Interviewer: How does an antibody grip a mostly helical surface where oily side chains sit right beside charged ones?

Designer: It has to cover the oily groups without stranding the charges away from water or a partner. Our target is a bacterial T/G mismatch-specific endonuclease. Every structure and outcome here is a model's prediction, untested by experiment.

Interviewer: The target sequence is: MQNVLSKNNKAEILIRKSIFRLGIRYRLHDNRLPGCPDIVIPKHKTVIFINGCLWHGHNCKRGAIPKTNIKYWTEKIKRNKERDFENIMDLFLLNWRVITIWECSFRGLGKDNINILASECYRFLISGERYLELDSSFKSLIYKAKSP

The starting antibody Fv is: VH: DVQLQESGPSLVKPSQTLSLTCSVTGDSFTKGSWSWIRKFPGNRLEYMGYVRNSRLRGYNPSLKSRISITRDTSKNQYYLDLNSVTTEDTATYYCANFSASYWGQGTLVTVSA VL: DIVLTQSPATLSVTPGNSVSLSCRASQSVSIFLHWYQQKSHESPRLLIKYADELHSGIPSRFRGRGRGTRFRLSINSVETEDFGMYFCQQLFVLPFTFGGGTKLEIK

Numbering runs sequentially along each chain. Where do we begin?

Designer: VL aromatics meet the target's F85, F92 and Y131, while VH R52 pairs with its E86 and D90. Each design is compared with the incumbent, the best so far.

Interviewer: Do F to N at VL position 32 and D to K at VL position 52 leave binding unchanged?

Designer: No, predicted binding goes down, so the start remains the incumbent. VL F32, in CDR-L1, lies against the target's F85, I88, M89, F92 and Y131, whereas VL D52 only grazes its N59. The variant cannot be placed reliably. A small polar amide probably suits that oily patch poorly, but the mutations are not separated.

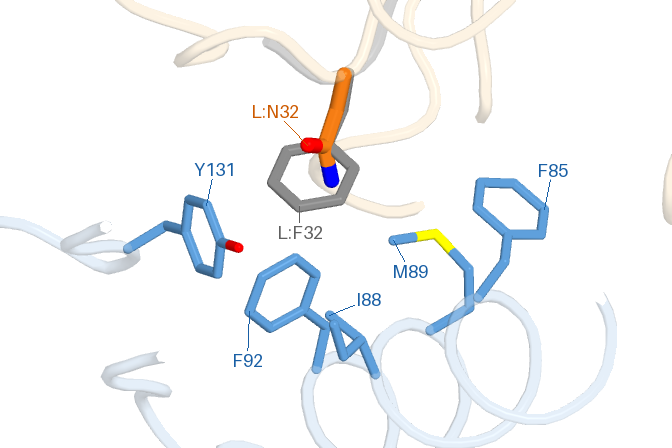
VL F32N overlaid on the earlier pose near target F85, I88, M89, F92 and Y131, with the old side chain gray, the new orange and the target blue. Dashes in these pictures mark polar contacts in a single prediction; the text counts only contacts that most of the models share.

Interviewer: S to L at VL position 30 would impair recognition. True?

Designer: True, predicted recognition is badly impaired. VL S30 rests against the target's Y131, and with leucine no dependable pose emerges. There may be too little room for a larger side chain.

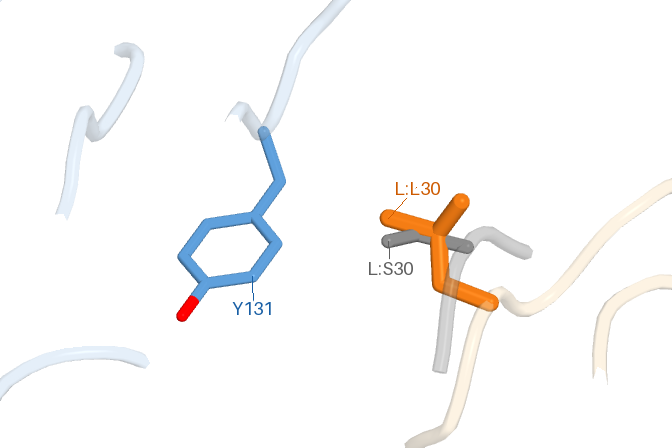
VL S30L beside target Y131.

Interviewer: Take L to N at position 56 and F to M at 98 in VH, with L to S at 91 and L to V at 94 in VL. Is this a poorer binder?

Designer: No, it is predicted to bind better and becomes the incumbent, carrying all four mutations. The pose shifts. VH N56 keeps the target's L94 but leaves D90, and VH residue 98 moves from F85 and M89 to E86 and L93. VL S91 settles against M89, which leucine only brushed, and VL V94 retains L93.

VH S33 also gains a hydrogen bond to D90, although VL R67 loses its salt bridge to E133 and VL F32 leaves M89. Slimmer side chains may let the antibody reseat, but no single mutation can take the credit.

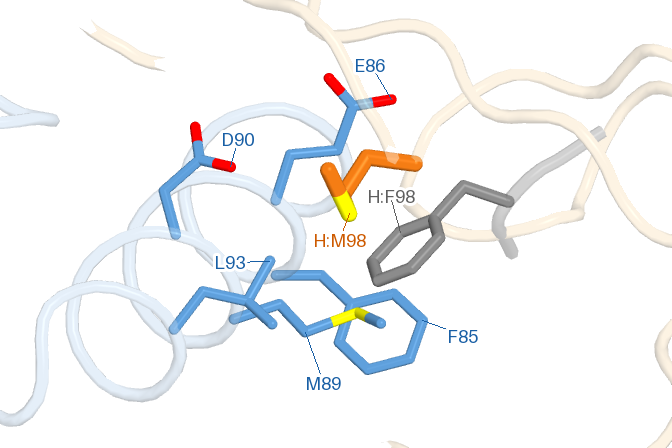
VH F98M with target F85, E86, M89, D90 and L93.

Interviewer: What do S to K at VH position 101 and V to D at VL position 94 do to affinity?

Designer: They reduce it in the model. VH residue 101, previously without a steady partner, gains a salt bridge to the target's E82. However, VL D94 puts a charge against the target's L93 where valine offered hydrocarbon, and VH R52 loses a contact with P34. The cost of shielding that carboxylate from water may outweigh the new ion pair.

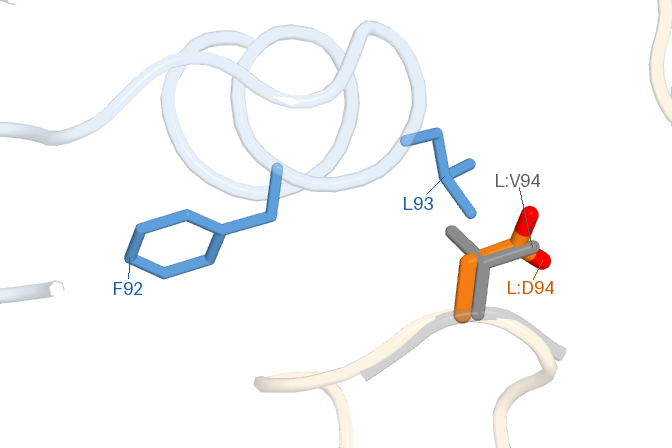
VL V94D near target F92 and L93.

Interviewer: How does M to F at VH position 98 look for binding, together with I to V at 31, F to G at 32 and Y to A at 50 in VL?

Designer: Very poor; predicted binding deteriorates sharply, and the pose becomes uncertain. In the incumbent, VL I31 touches the target's Y131, VL F32 covers I88, F92 and Y131, and VL Y50 meets F85. Stripping away both rings plausibly removes much of that grip, though restoring phenylalanine where VH M98 meets E86 and L93 could contribute too.

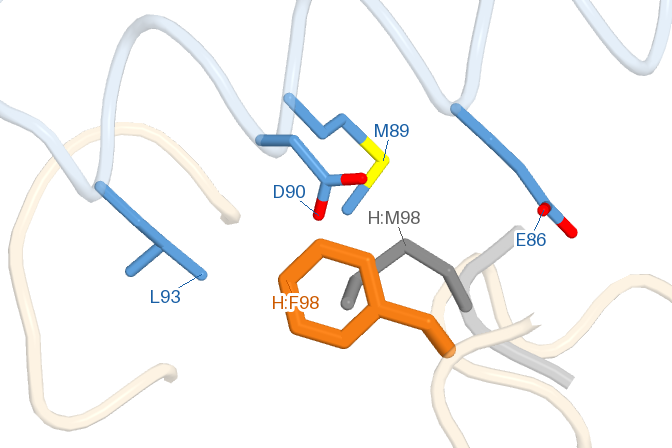
VH M98F with target E86, M89, D90 and L93.

Interviewer: Does N to D at VH position 97 leave binding as it is?

Designer: No, computed binding falls. VH N97, in CDR-H3, hydrogen-bonds to the target's E86. Aspartate has nearly the same shape but replaces a donor with a negative charge close to another, so repulsion is the likely cause.

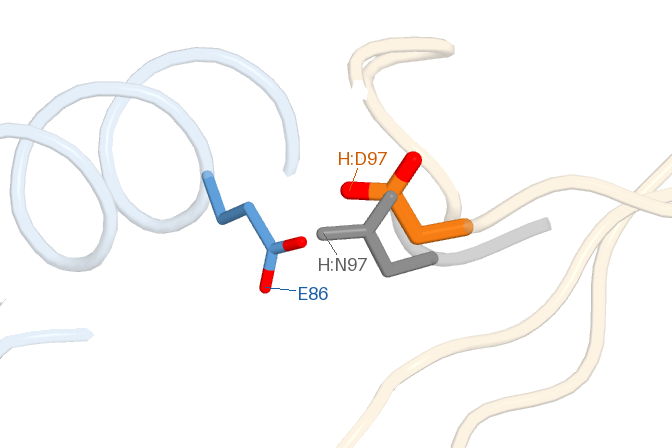
VH N97D beside target E86.

Interviewer: N to I at VH position 56, with E to W at VL position 53, would impair recognition. Is that so?

Designer: Yes, recognition is expected to suffer. VH I56 fails to hold the asparagine's contact with the target's L94. VL W53 lies along the target's K81 but cannot make the glutamate's salt bridge. Either loss could matter, and more hydrophobic surface does not appear to compensate.

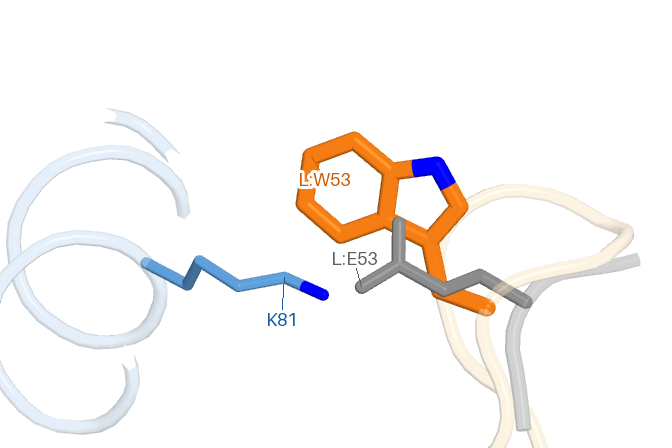
VL E53W beside target K81.

Interviewer: Is the variant with only F to L at VL position 32 a poorer binder than the incumbent?

Designer: Yes, much poorer by prediction. Leucine still reaches the target's F92 and Y131 but loses I88, and VL F92 also comes away from the target's F92. This isolates the position, and suggests that oiliness is insufficient without the ring's breadth and flatness.

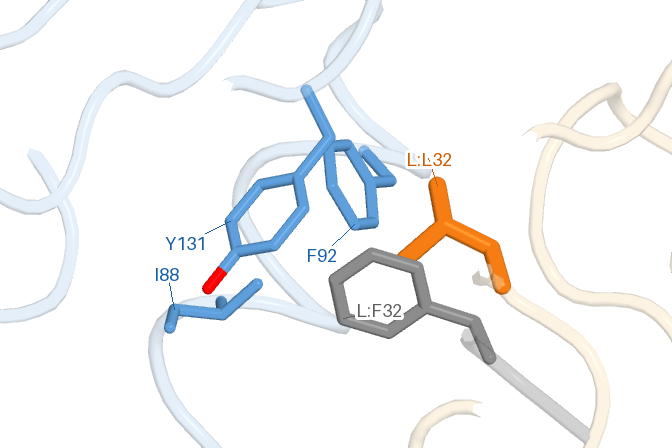
VL F32L with target I88, F92 and Y131.

Interviewer: What does R to Y at VH position 52 do to affinity?

Designer: It raises predicted affinity, giving a new incumbent. In CDR-H2, arginine touches the target's P34 and forms a salt bridge with D90. Tyrosine gives up the ion pair but lies against P34, D90 and L94 together.

Elsewhere, VH Y47, Y50 and S99 gain contacts with L93, L94 and M89 respectively, while VH M98 leaves L93, VH S99 leaves F85 and VL I31 leaves Y131. A snugger nonpolar fit seems worth more here than the charge.

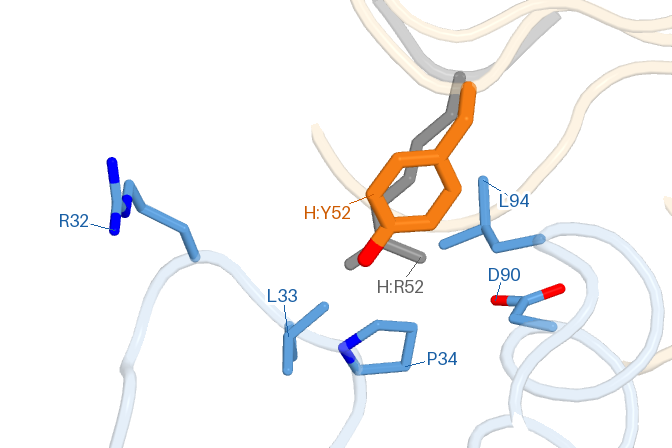
VH R52Y, with the old binder overlaid on the new pose, near target R32, L33, P34, D90 and L94.

Interviewer: How do Y to I at VH position 52 and F to Y at VL position 96 look?

Designer: Poor, with a large predicted loss of binding. VH I52 keeps the target's D90 and L94 but misses P34. VL Y96 keeps M89 and L93 and adds a hydrogen bond to the M89 backbone, while VL L46 loses F85. Isoleucine may be too short to span its site, though the added hydroxyl could also disturb the fit.

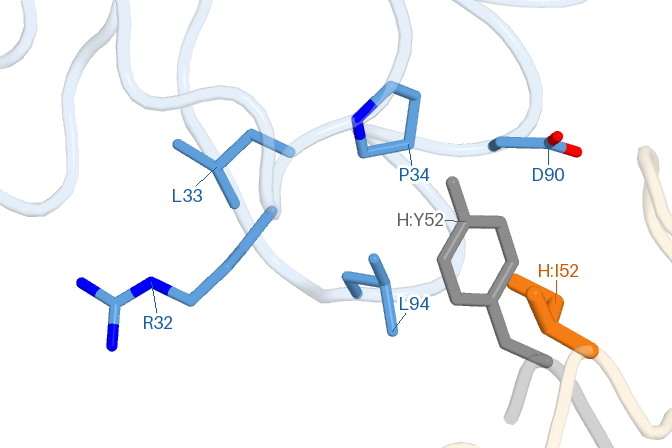
VH Y52I with target R32, L33, P34, D90 and L94.

Interviewer: Is binding unchanged by S to P at VH position 33?

Designer: No, it drops steeply in the model. Serine in CDR-H1 hydrogen-bonds to the target's D90; proline cannot donate that bond and touches L93 instead. VL H34, L46 and K49 all lose the target's F85, although VL E53 picks it up and VL K49 pairs with E82. The missing bond or a stiffened loop probably unsettles the wider interface.

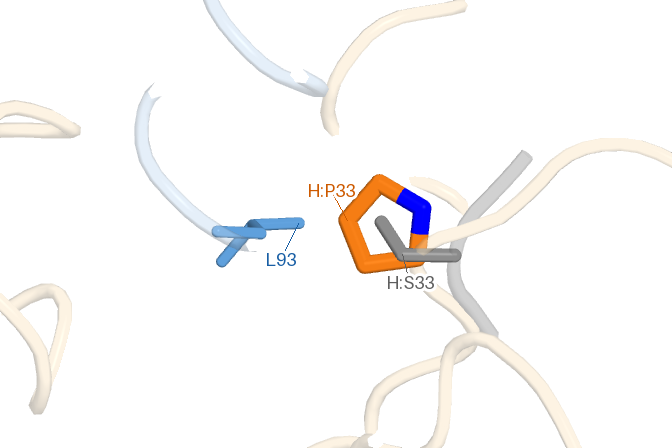
VH S33P, with the old binder overlaid on the new pose, near target L93.

Interviewer: A to R at VH position 100, with F to L at VL position 92, would impair recognition. True?

Designer: Not true; predicted recognition improves, and both mutations enter the incumbent. Alanine hardly reaches the target's E86, whereas VH R100 lies along it and forms a salt bridge. VL L92 gives up Y131 but keeps the target's F92 and R130, including the backbone hydrogen bond to R130. The ion pair is a plausible source of the gain, though it is never tried alone.

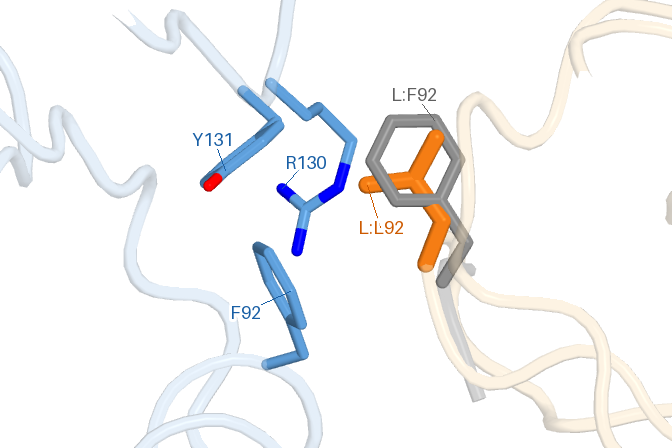
VL F92L with target F92, R130 and Y131.

Interviewer: With Y to F at position 52 and M to L at 98, both in VH, is the binder poorer?

Designer: No, it is predicted to be about equivalent, and the incumbent stays. VH F52 meets the same target residues, P34, D90 and L94, suggesting that the ring matters more than the hydroxyl. VH residue 98 now only skims F85 and M89, whether methionine or leucine.

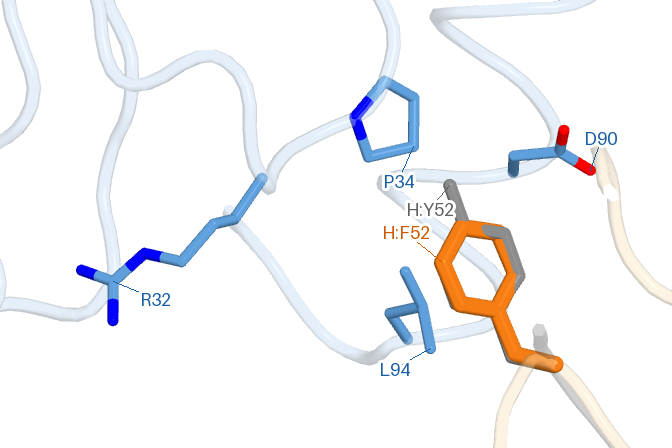
VH Y52F with target R32, P34, D90 and L94.

Interviewer: What happens to affinity with G to Y at 32 and S to L at 99 in VH, plus F to I at 32 and L to W at 92 in VL?

Designer: It is predicted to fall greatly, with no trustworthy pose. VH G32 sits just at the edge of the target's D90, VH S99 hydrogen-bonds to D90 while touching E86 and M89, and VL L92 meets F92 and R130. Enlarging all three risks crowding, the serine's hydroxyl goes, and VL position 32 again loses its ring. The blame cannot be apportioned.

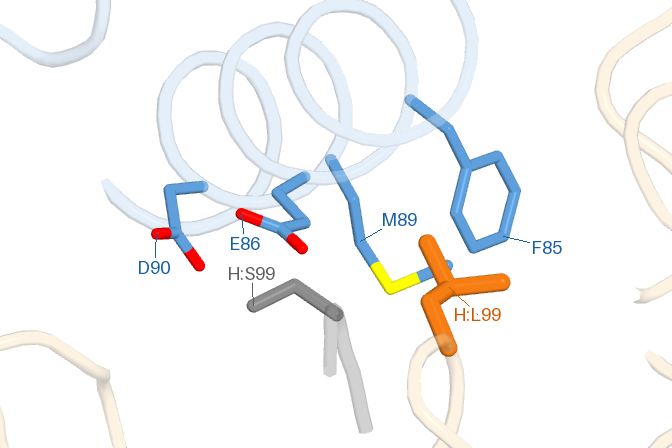
VH S99L overlaid on the earlier pose near target F85, E86, M89 and D90.

Interviewer: Which design is best overall?

Designer: The incumbent with VH Y52, N56, M98 and R100 and VL S91, L92 and V94. It is predicted to bind far better than the start, with a confidently modelled interface.

Its sequence is: VH: DVQLQESGPSLVKPSQTLSLTCSVTGDSFTKGSWSWIRKFPGNRLEYMGYVYNSRNRGYNPSLKSRISITRDTSKNQYYLDLNSVTTEDTATYYCANMSRSYWGQGTLVTVSA VL: DIVLTQSPATLSVTPGNSVSLSCRASQSVSIFLHWYQQKSHESPRLLIKYADELHSGIPSRFRGRGRGTRFRLSINSVETEDFGMYFCQQSLVVPFTFGGGTKLEIK

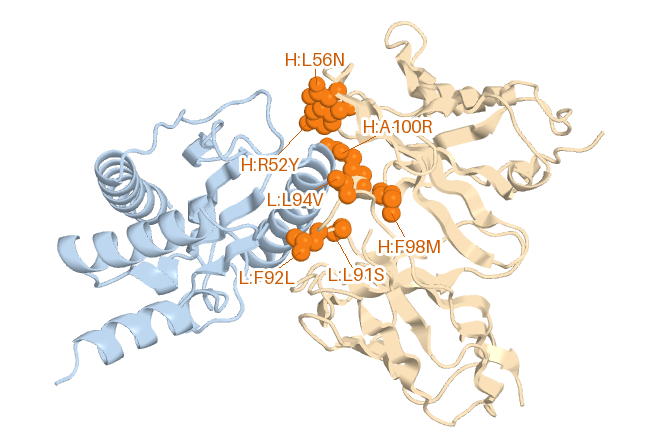
The final complex, with the target pale blue, the binder pale orange and side chains that differ from the start as orange spheres.

Interviewer: So what does this target want from a binder?

Designer: The predictions favor broad rings at two places: phenylalanine at VL 32 against the target's I88, F92 and Y131, and tyrosine or phenylalanine at VH 52 across P34, D90 and L94. VL H34, L46, K49 and Y50 surround its F85, while VL V94 and F96 give L93 nonpolar company.

The target's charges appear to want matched partners: serines at VH 33 and 99 for D90, a neutral donor at VH 97 and arginine at VH 100 for E86, and glutamate at VL 53 for K81.

The predictions argue against leucine at VL 30 or 32, proline at VH 33, an acid close to E86 and, less certainly, a charge against L93. An added salt bridge or hydrogen bond is no guarantee of better predicted binding if the surrounding fit suffers.